The target was a bacterial AlpA family phage regulatory protein, with the sequence: MSTTSIIPTPEQRLKILHVYGEKGDRLVREKERKYITTISRSTAWKLEKAGKFPRRKSLGAKSCGWLLSDLLYWINKK

The starting binder was a 124-residue nanobody: EVQVVESGGGLVQPGGSLRLSCAASGFNNSFDRRYVAWYRQAPGNQHERVAIIFPAGGELYRDSVKGRFTISRDNAKNTGYLQMNSLKSEDTAVYYCATLKTDKHIPQVLDMYWGQGTQVTVSS

Predicted starting complex, target first:
């Protein structure tokens, strides 16, 4: 069975962003990620290694974090 | 029936504070599993999301209110709150509390329960 169920489709990304009043996706850094998800950095890392948390994205030397739509989808999936 | 009632609005000077309350009923002990969100609408504008507090306590804010507004919840009282500090004239709007089921991967607007709103007016 594929583990891609923690990743929303492009259509799902648009829907979840719309419901939560977001005009577009954005990169969420560690401080805000913790604020949104409430899990510790070490817990997020362990879950990511287990395929149970969205993968961190890198968009250059200093642009690293999670897509907001990935985080919102992960929260709703529970 | 599920009901949501907002209160705590009023007239306040710039720089002032207000605390909004969102009393929810009819959830049969399921309030703690719902998102609570505050939206606002000024005349002639679309609704905009101000803040969300998730069941596990996570928070998401509109950028223009970060550091000034704090969302919170008291699940024992089935009540959500929005503490608004350092209010500006641009915060003038009707504020609506919304609650949303968390039993779907992709929640929909039709799953939201809204109140009648409470007016916040920031005027010098």
């Amino acid at each position: 069975m594929s583990t891609t169920s923690i990743i929303p489709t492009p259509e799902q990304r648009l829907k979840i962003l719309h419901v939560y009043g977001e005009k577009g996706d954005r990169l969420v850094r560690e401080k805000e990620r913790k604020y949104i998800t409430t899990i510790s950095r070490s817990t997020a890392w362990k879950l990511e290694k287990a395929g149970k948390f969205p993968r961190r994205k890198s968009l250059g030397a200093k642009s690293c974090g999670w897509l907001l739509s990935d985080l919102l989808y992960w929260i709703n999936k529970k | 029936e599920v009901q949501v009632v907002e209160s705590g609005g009023g007239l306040v000077q710039p720089g002032g504070s207000l605390r909004l309350s969102c009393a929810a009923s009819g959830f049969n002990n399921s309030f703690d599993r719902r998102y609570v969100a505050w939206y606002r609408q000024a005349p002639g504008n679309q609704h905009e999301r101000v803040a969300i507090i998730f069941p596990a306590g996570g928070e998401l804010y509109r950028d223009s209110v970060k550091g000034r507004f704090t969302i919170s919840r008291d699940n024992a009282k089935n009540t959500g709150y929005l503490q608004m500090n350092s209010l500006k004239s641009e915060d003038t709007a009707v504020y609506y509390c919304a609650t949303l089921k968390t039993d779907k991967h992709i929640p929909q607007v039709l799953d939201m329960y809204w109140g009648q709103g409470t007016q916040v007016t920031v005027s010098s």

Residues are numbered sequentially along each chain, without an antibody numbering scheme. The site was largely helical, comprising target residues from Q12 to R26, E32 to T38 and L68 to K77. At the start, binder Y35 (CDR1), I52 and F54 (CDR2) and P107 (CDR3) gathered around target Y20, while framework R49 formed a salt bridge with target E22.

All structures and binding effects described here were computed, and none was measured. Each mutant was built on and compared with the baseline, the best design up to that point.

## Mutant 1: E59A and L60F

In CDR2, E59 shared a backbone hydrogen bond with target Y35, and L60 rested against target I36. Together, E59A and L60F rendered the binder far less potent in predicted binding. No reliable pose emerged, so contacts could not explain the loss, and the baseline was kept.

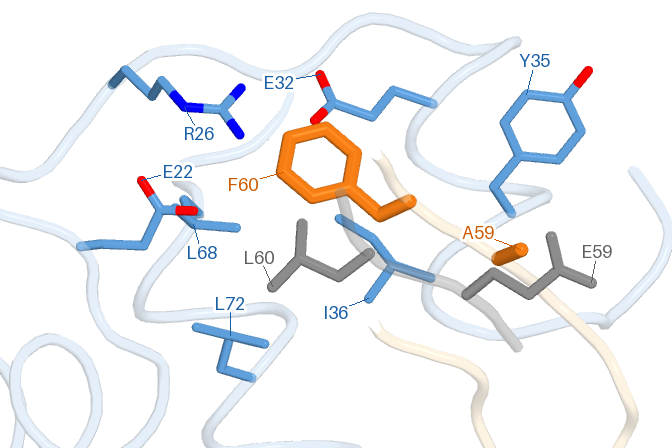
L60F and E59A near target E32, Y35 and I36, with old side chains gray, new ones orange and target residues blue. Dashes in these pictures mark polar contacts in a single prediction; the text follows the consensus of the predictions, so the two can differ.

## Mutant 2: F54L and P107F

Binder F54 lay against target Y20, L72 and I75, and P107 against target V19, Y20 and N76. Per the model, F54L with P107F probably lowered affinity sharply. The binder could not be placed with confidence. Either branched leucine or the bulkier residue at 107 may have fitted poorly around target Y20.

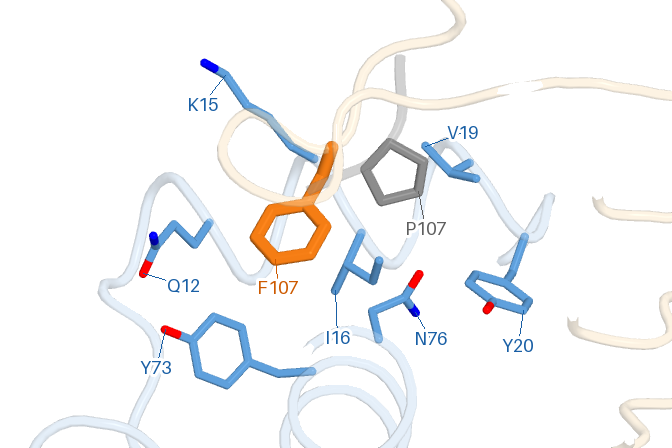
P107F among target I16, V19, Y20, Y73 and N76.

## Mutant 3: G58A and P107G

G58 in CDR2 only grazed target Y35, I36 and T38, whereas P107 sat against target V19, Y20 and N76. With G58A and P107G, the modelled binder held the target less firmly. Its pose was uncertain. Exchanging rigid proline for glycine may have loosened CDR3, although G58A could also have contributed.

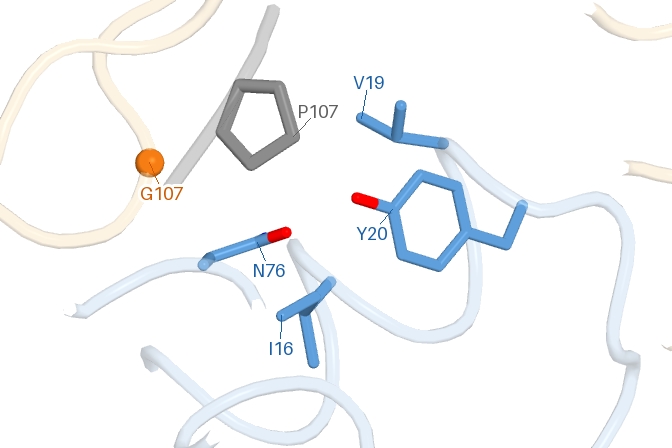
P107G, laid onto the earlier design's pose, beside target I16, V19, Y20 and N76.

## Mutant 4: E59M and I106L

Binder E59 paired with the backbone of target Y35, and I106 in CDR3 contacted target Q12, K15, I16 and Y73. Under E59M and I106L, the predicted interaction was essentially unaffected, and neither mutation was retained. Both new residues preserved those contacts, and binder V109 gained one with target V19. Both substitutions appeared to be tolerated.

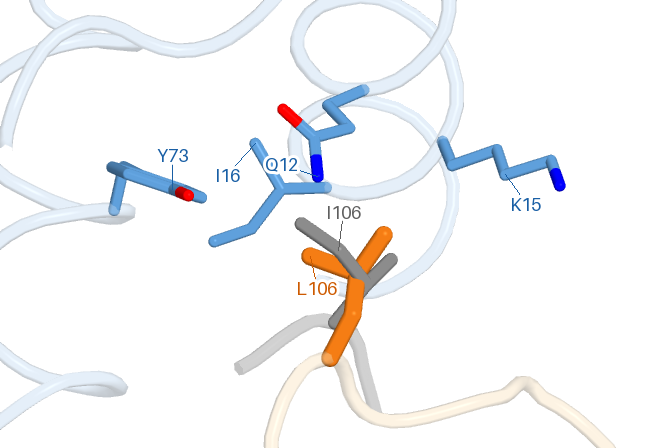
I106L beside target Q12, K15, I16 and Y73.

## Mutant 5: Y35F and E59F

Binder Y35 leaned on target Y20, while E59 met the target's own Y35 through the backbone. Once Y35F and E59F were introduced, the target was predicted to be held more tightly, and this mutant became the baseline. Binder F35 still touched target Y20, and F59 added packing against target Y35 to the backbone bond. That aromatic contact was a plausible source of the gain, though this comparison did not separate the mutations.

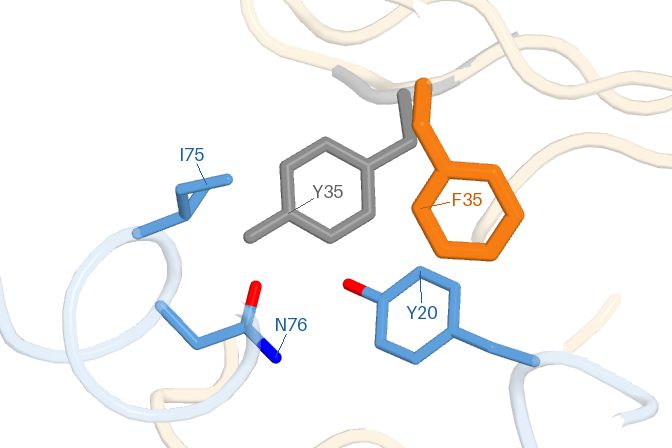
Binder Y35F near target Y20, I75 and N76.

## Mutant 6: F54L and I106L

In the new baseline, F54 contacted target Y20, L72 and I75, and I106 contacted target Q12 and Y73. F54L and I106L rendered the binder much less potent in computed binding. No dependable pose was obtained. Suspicion fell on F54L, which was shared with mutant 2, because I106L had seemed harmless in mutant 4.

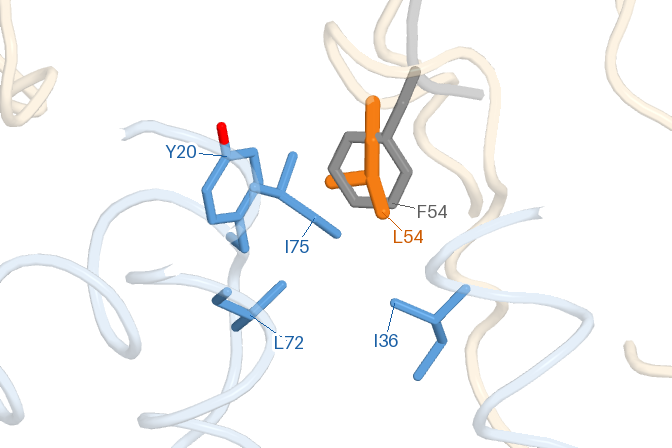
F54L among target Y20, I36, L72 and I75.

## Mutant 7: F59S and M112L

Binder F59 engaged target Y35 through packing and a backbone bond, while M112 in CDR3 merely brushed target V19. According to the model, F59S with M112L probably reduced affinity greatly. The pose was unresolved, but small, polar serine seemed unlikely to replace the packing of the ring. A cost from M112L was not excluded.

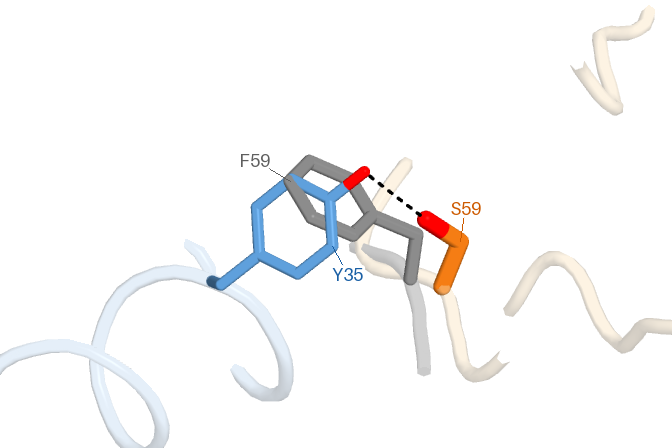
F59S beside target Y35.

## Mutant 8: K104S and Q108Y

In CDR3, K104 and Q108 made only marginal contact with target N76 and V19, respectively. With K104S and Q108Y, the binder was predicted to hold the target less firmly. S104 stayed near target N76, and Y108 grazed target K15. Binder I106 lost its packing against target Q12 and Y73, as did P107 against target V19, suggesting that peripheral changes had shifted the loop.

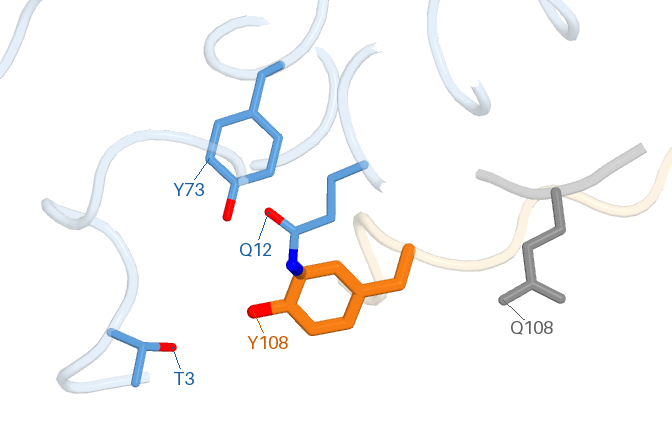
Q108Y near target T3, Q12 and Y73, with the old binder laid onto the new pose.

## Mutant 9: A56G and Q108S

A56 in CDR2 scarcely reached target T38, and Q108 lightly touched target V19. Under A56G and Q108S, the computed interaction was about the same, and the baseline stood. G56 remained at the edge of target T38, and S108 made no persistent contact. Neither original side chain appeared to contribute much.

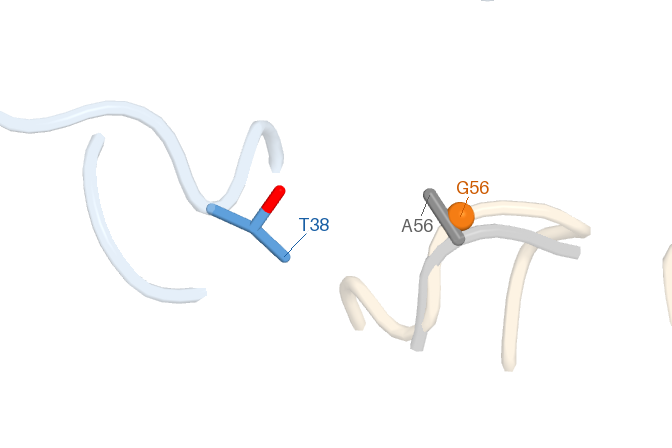
A56G beside target T38.

## Mutant 10: F59L and P107M

Binder F59 lay against target Y35, and P107 against target V19, Y20 and N76. When F59L and P107M were introduced, the target was expected to be held more weakly. L59 kept both the packing and the backbone bond. M107 retained target N76 but otherwise turned to target Q12, I16 and Y73, while binder I106 lost target Q12 and Y73. Methionine may have displaced its neighbour, although F59L was not assessed alone.

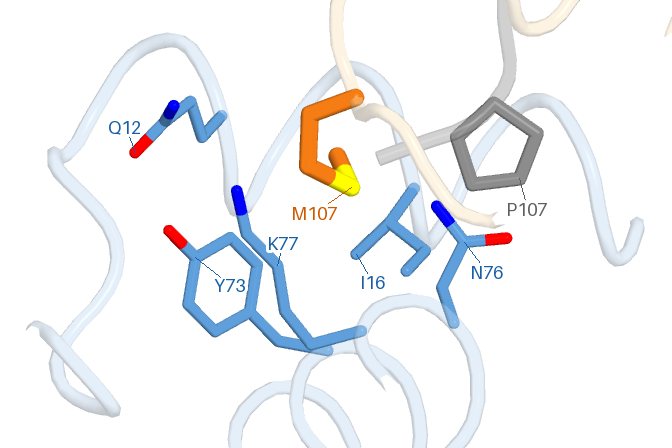
P107M among target Q12, I16, Y73 and N76, with the old binder laid onto the new pose.

## Mutant 11: I52L and H105N

Binder I52 contacted target Y20, and H105 in CDR3 rested on target K77. I52L and H105N rendered the binder more potent in predicted binding, and both were carried forward. L52 still met target Y20, N105 only skimmed target Y73, N76 and K77, and framework Y39 lost its hydrogen bond to the backbone of target V19. These contacts did not explain the gain.

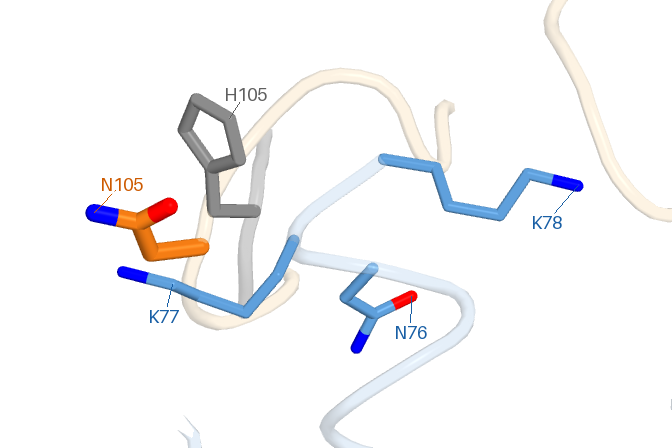
H105N near target N76, K77 and K78.

## Mutant 12: L52I and F59E

L52I and F59E restored the starting residues at positions that touched target Y20 and Y35, respectively. Per the model, the pair probably lowered affinity substantially. I52 still contacted target Y20, but E59 kept only its backbone bond. Binder Y39 regained its hydrogen bond and K66 formed a salt bridge with target E32, yet these polar contacts apparently could not compensate.

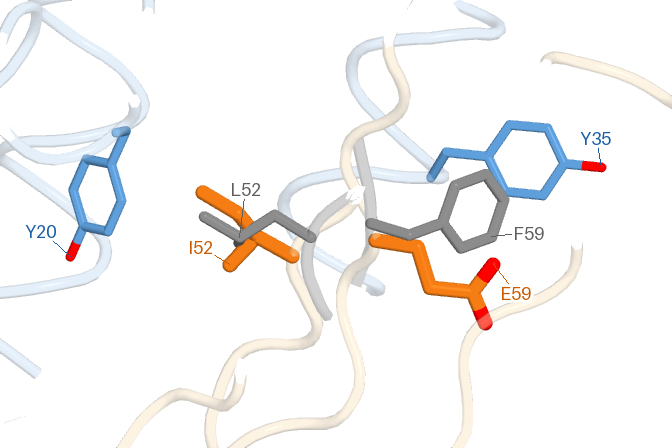
F59E and L52I with target Y20 and Y35.

## Mutant 13: F35L and F54W

Binder F35 covered target V19 and Y20, and F54 met target Y20, L72 and I75. With F35L and F54W, the modelled binder held the target far less firmly. L35 lost target V19, while W54 added target I36 and binder Y39 again bonded to the backbone of target V19. Reduced coverage at 35 or crowding at 54 may have outweighed the added contacts.

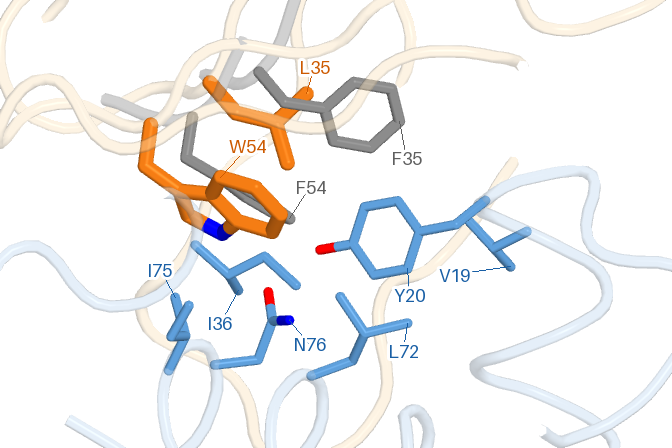
F54W and F35L among target V19, Y20, I36, L72 and I75.

## Mutant 14: F59E

F59E alone replaced the binder ring that lay against target Y35. Under this mutation, the predicted interaction was strongly disfavoured. E59 kept the backbone bond and packing, and even added a hydrogen bond to target Y35, so lost contacts were not the explanation. Partly burying a charged carboxylate probably suited this surface less well than laying a phenyl ring on it.

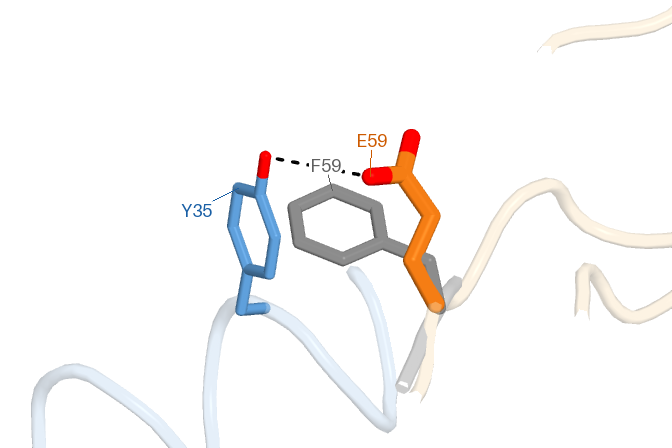
F59E beside target Y35.

## Mutant 15: F59W and L60F

Binder F59 and L60 rested on target Y35 and I36, respectively. Once both were enlarged by F59W and L60F, the target was predicted to be held far more weakly. No trustworthy pose was found. L60F had accompanied a similar result in mutant 1, hinting at limited room at 60, although it was never tested alone.

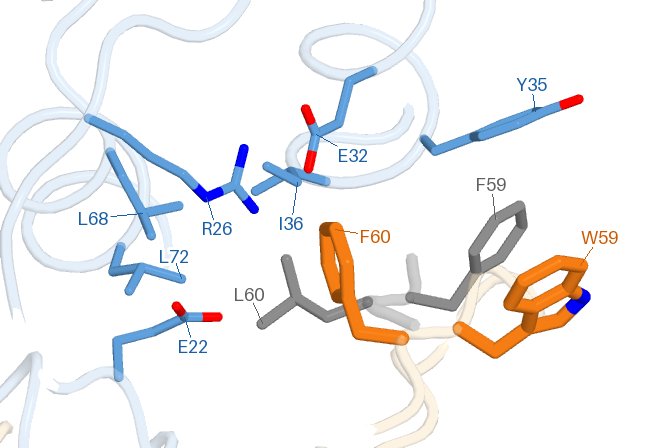
L60F and F59W near target E32, Y35, I36 and L68.

## Mutant 16: F54M

F54M replaced the binder ring that contacted target Y20, L72 and I75. Per the model, it probably boosted affinity, and the mutant became the baseline. M54 kept target Y20 and I75 and exchanged target L72 for I36, while binder L60 gained contact with target Y20. Flexible, unbranched methionine may have followed this hydrophobic surface better than a rigid ring or branched leucine.

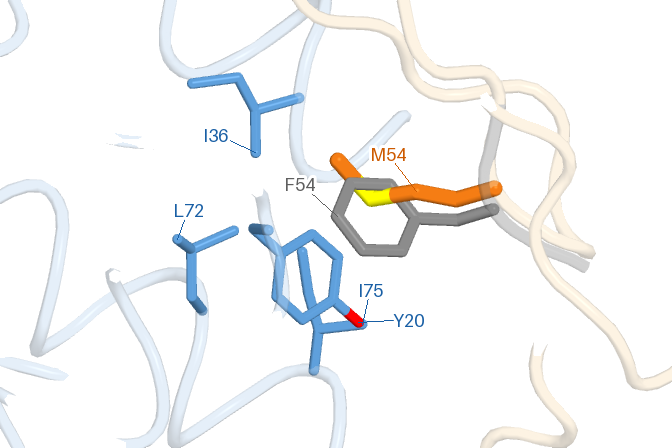
F54M among target Y20, I36, L72 and I75.

## The resulting design and the target's preferences

Mutant 16 was the best design overall: EVQVVESGGGLVQPGGSLRLSCAASGFNNSFDRRFVAWYRQAPGNQHERVALIMPAGGFLYRDSVKGRFTISRDNAKNTGYLQMNSLKSEDTAVYYCATLKTDKNIPQVLDMYWGQGTQVTVSS

It carried Y35F, I52L, F54M, E59F and H105N, had a confidently modelled interface, and was predicted to bind far better than the start.

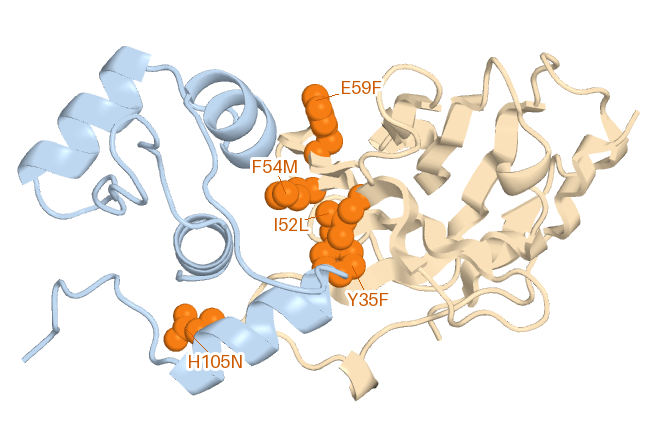
The final complex, with the target pale blue, the binder pale orange and side chains that differ from the start as orange spheres.

The predictions favoured a hydrophobic collar around target Y20, formed by binder F35, L52, M54 and L60, with framework R49 bonding to the backbone of target Y20 and pairing with target E22. The clearest evidence came from single mutations: methionine was preferred to phenylalanine at binder position 54, and phenylalanine was strongly preferred to glutamate at 59, beside target Y35. In CDR3, the predictions favoured an aliphatic residue at 106, against target Q12, K15 and Y73, and proline at 107, against target I16, V19 and N76.

Besides glutamate at 59, the predictions argued against leucine at 35, leucine or tryptophan at 54, serine at 59, phenylalanine at 60, replacement of P107 and CDR3 changes that dislodged I106. Those further cautions were less certain, because each rested on paired mutations.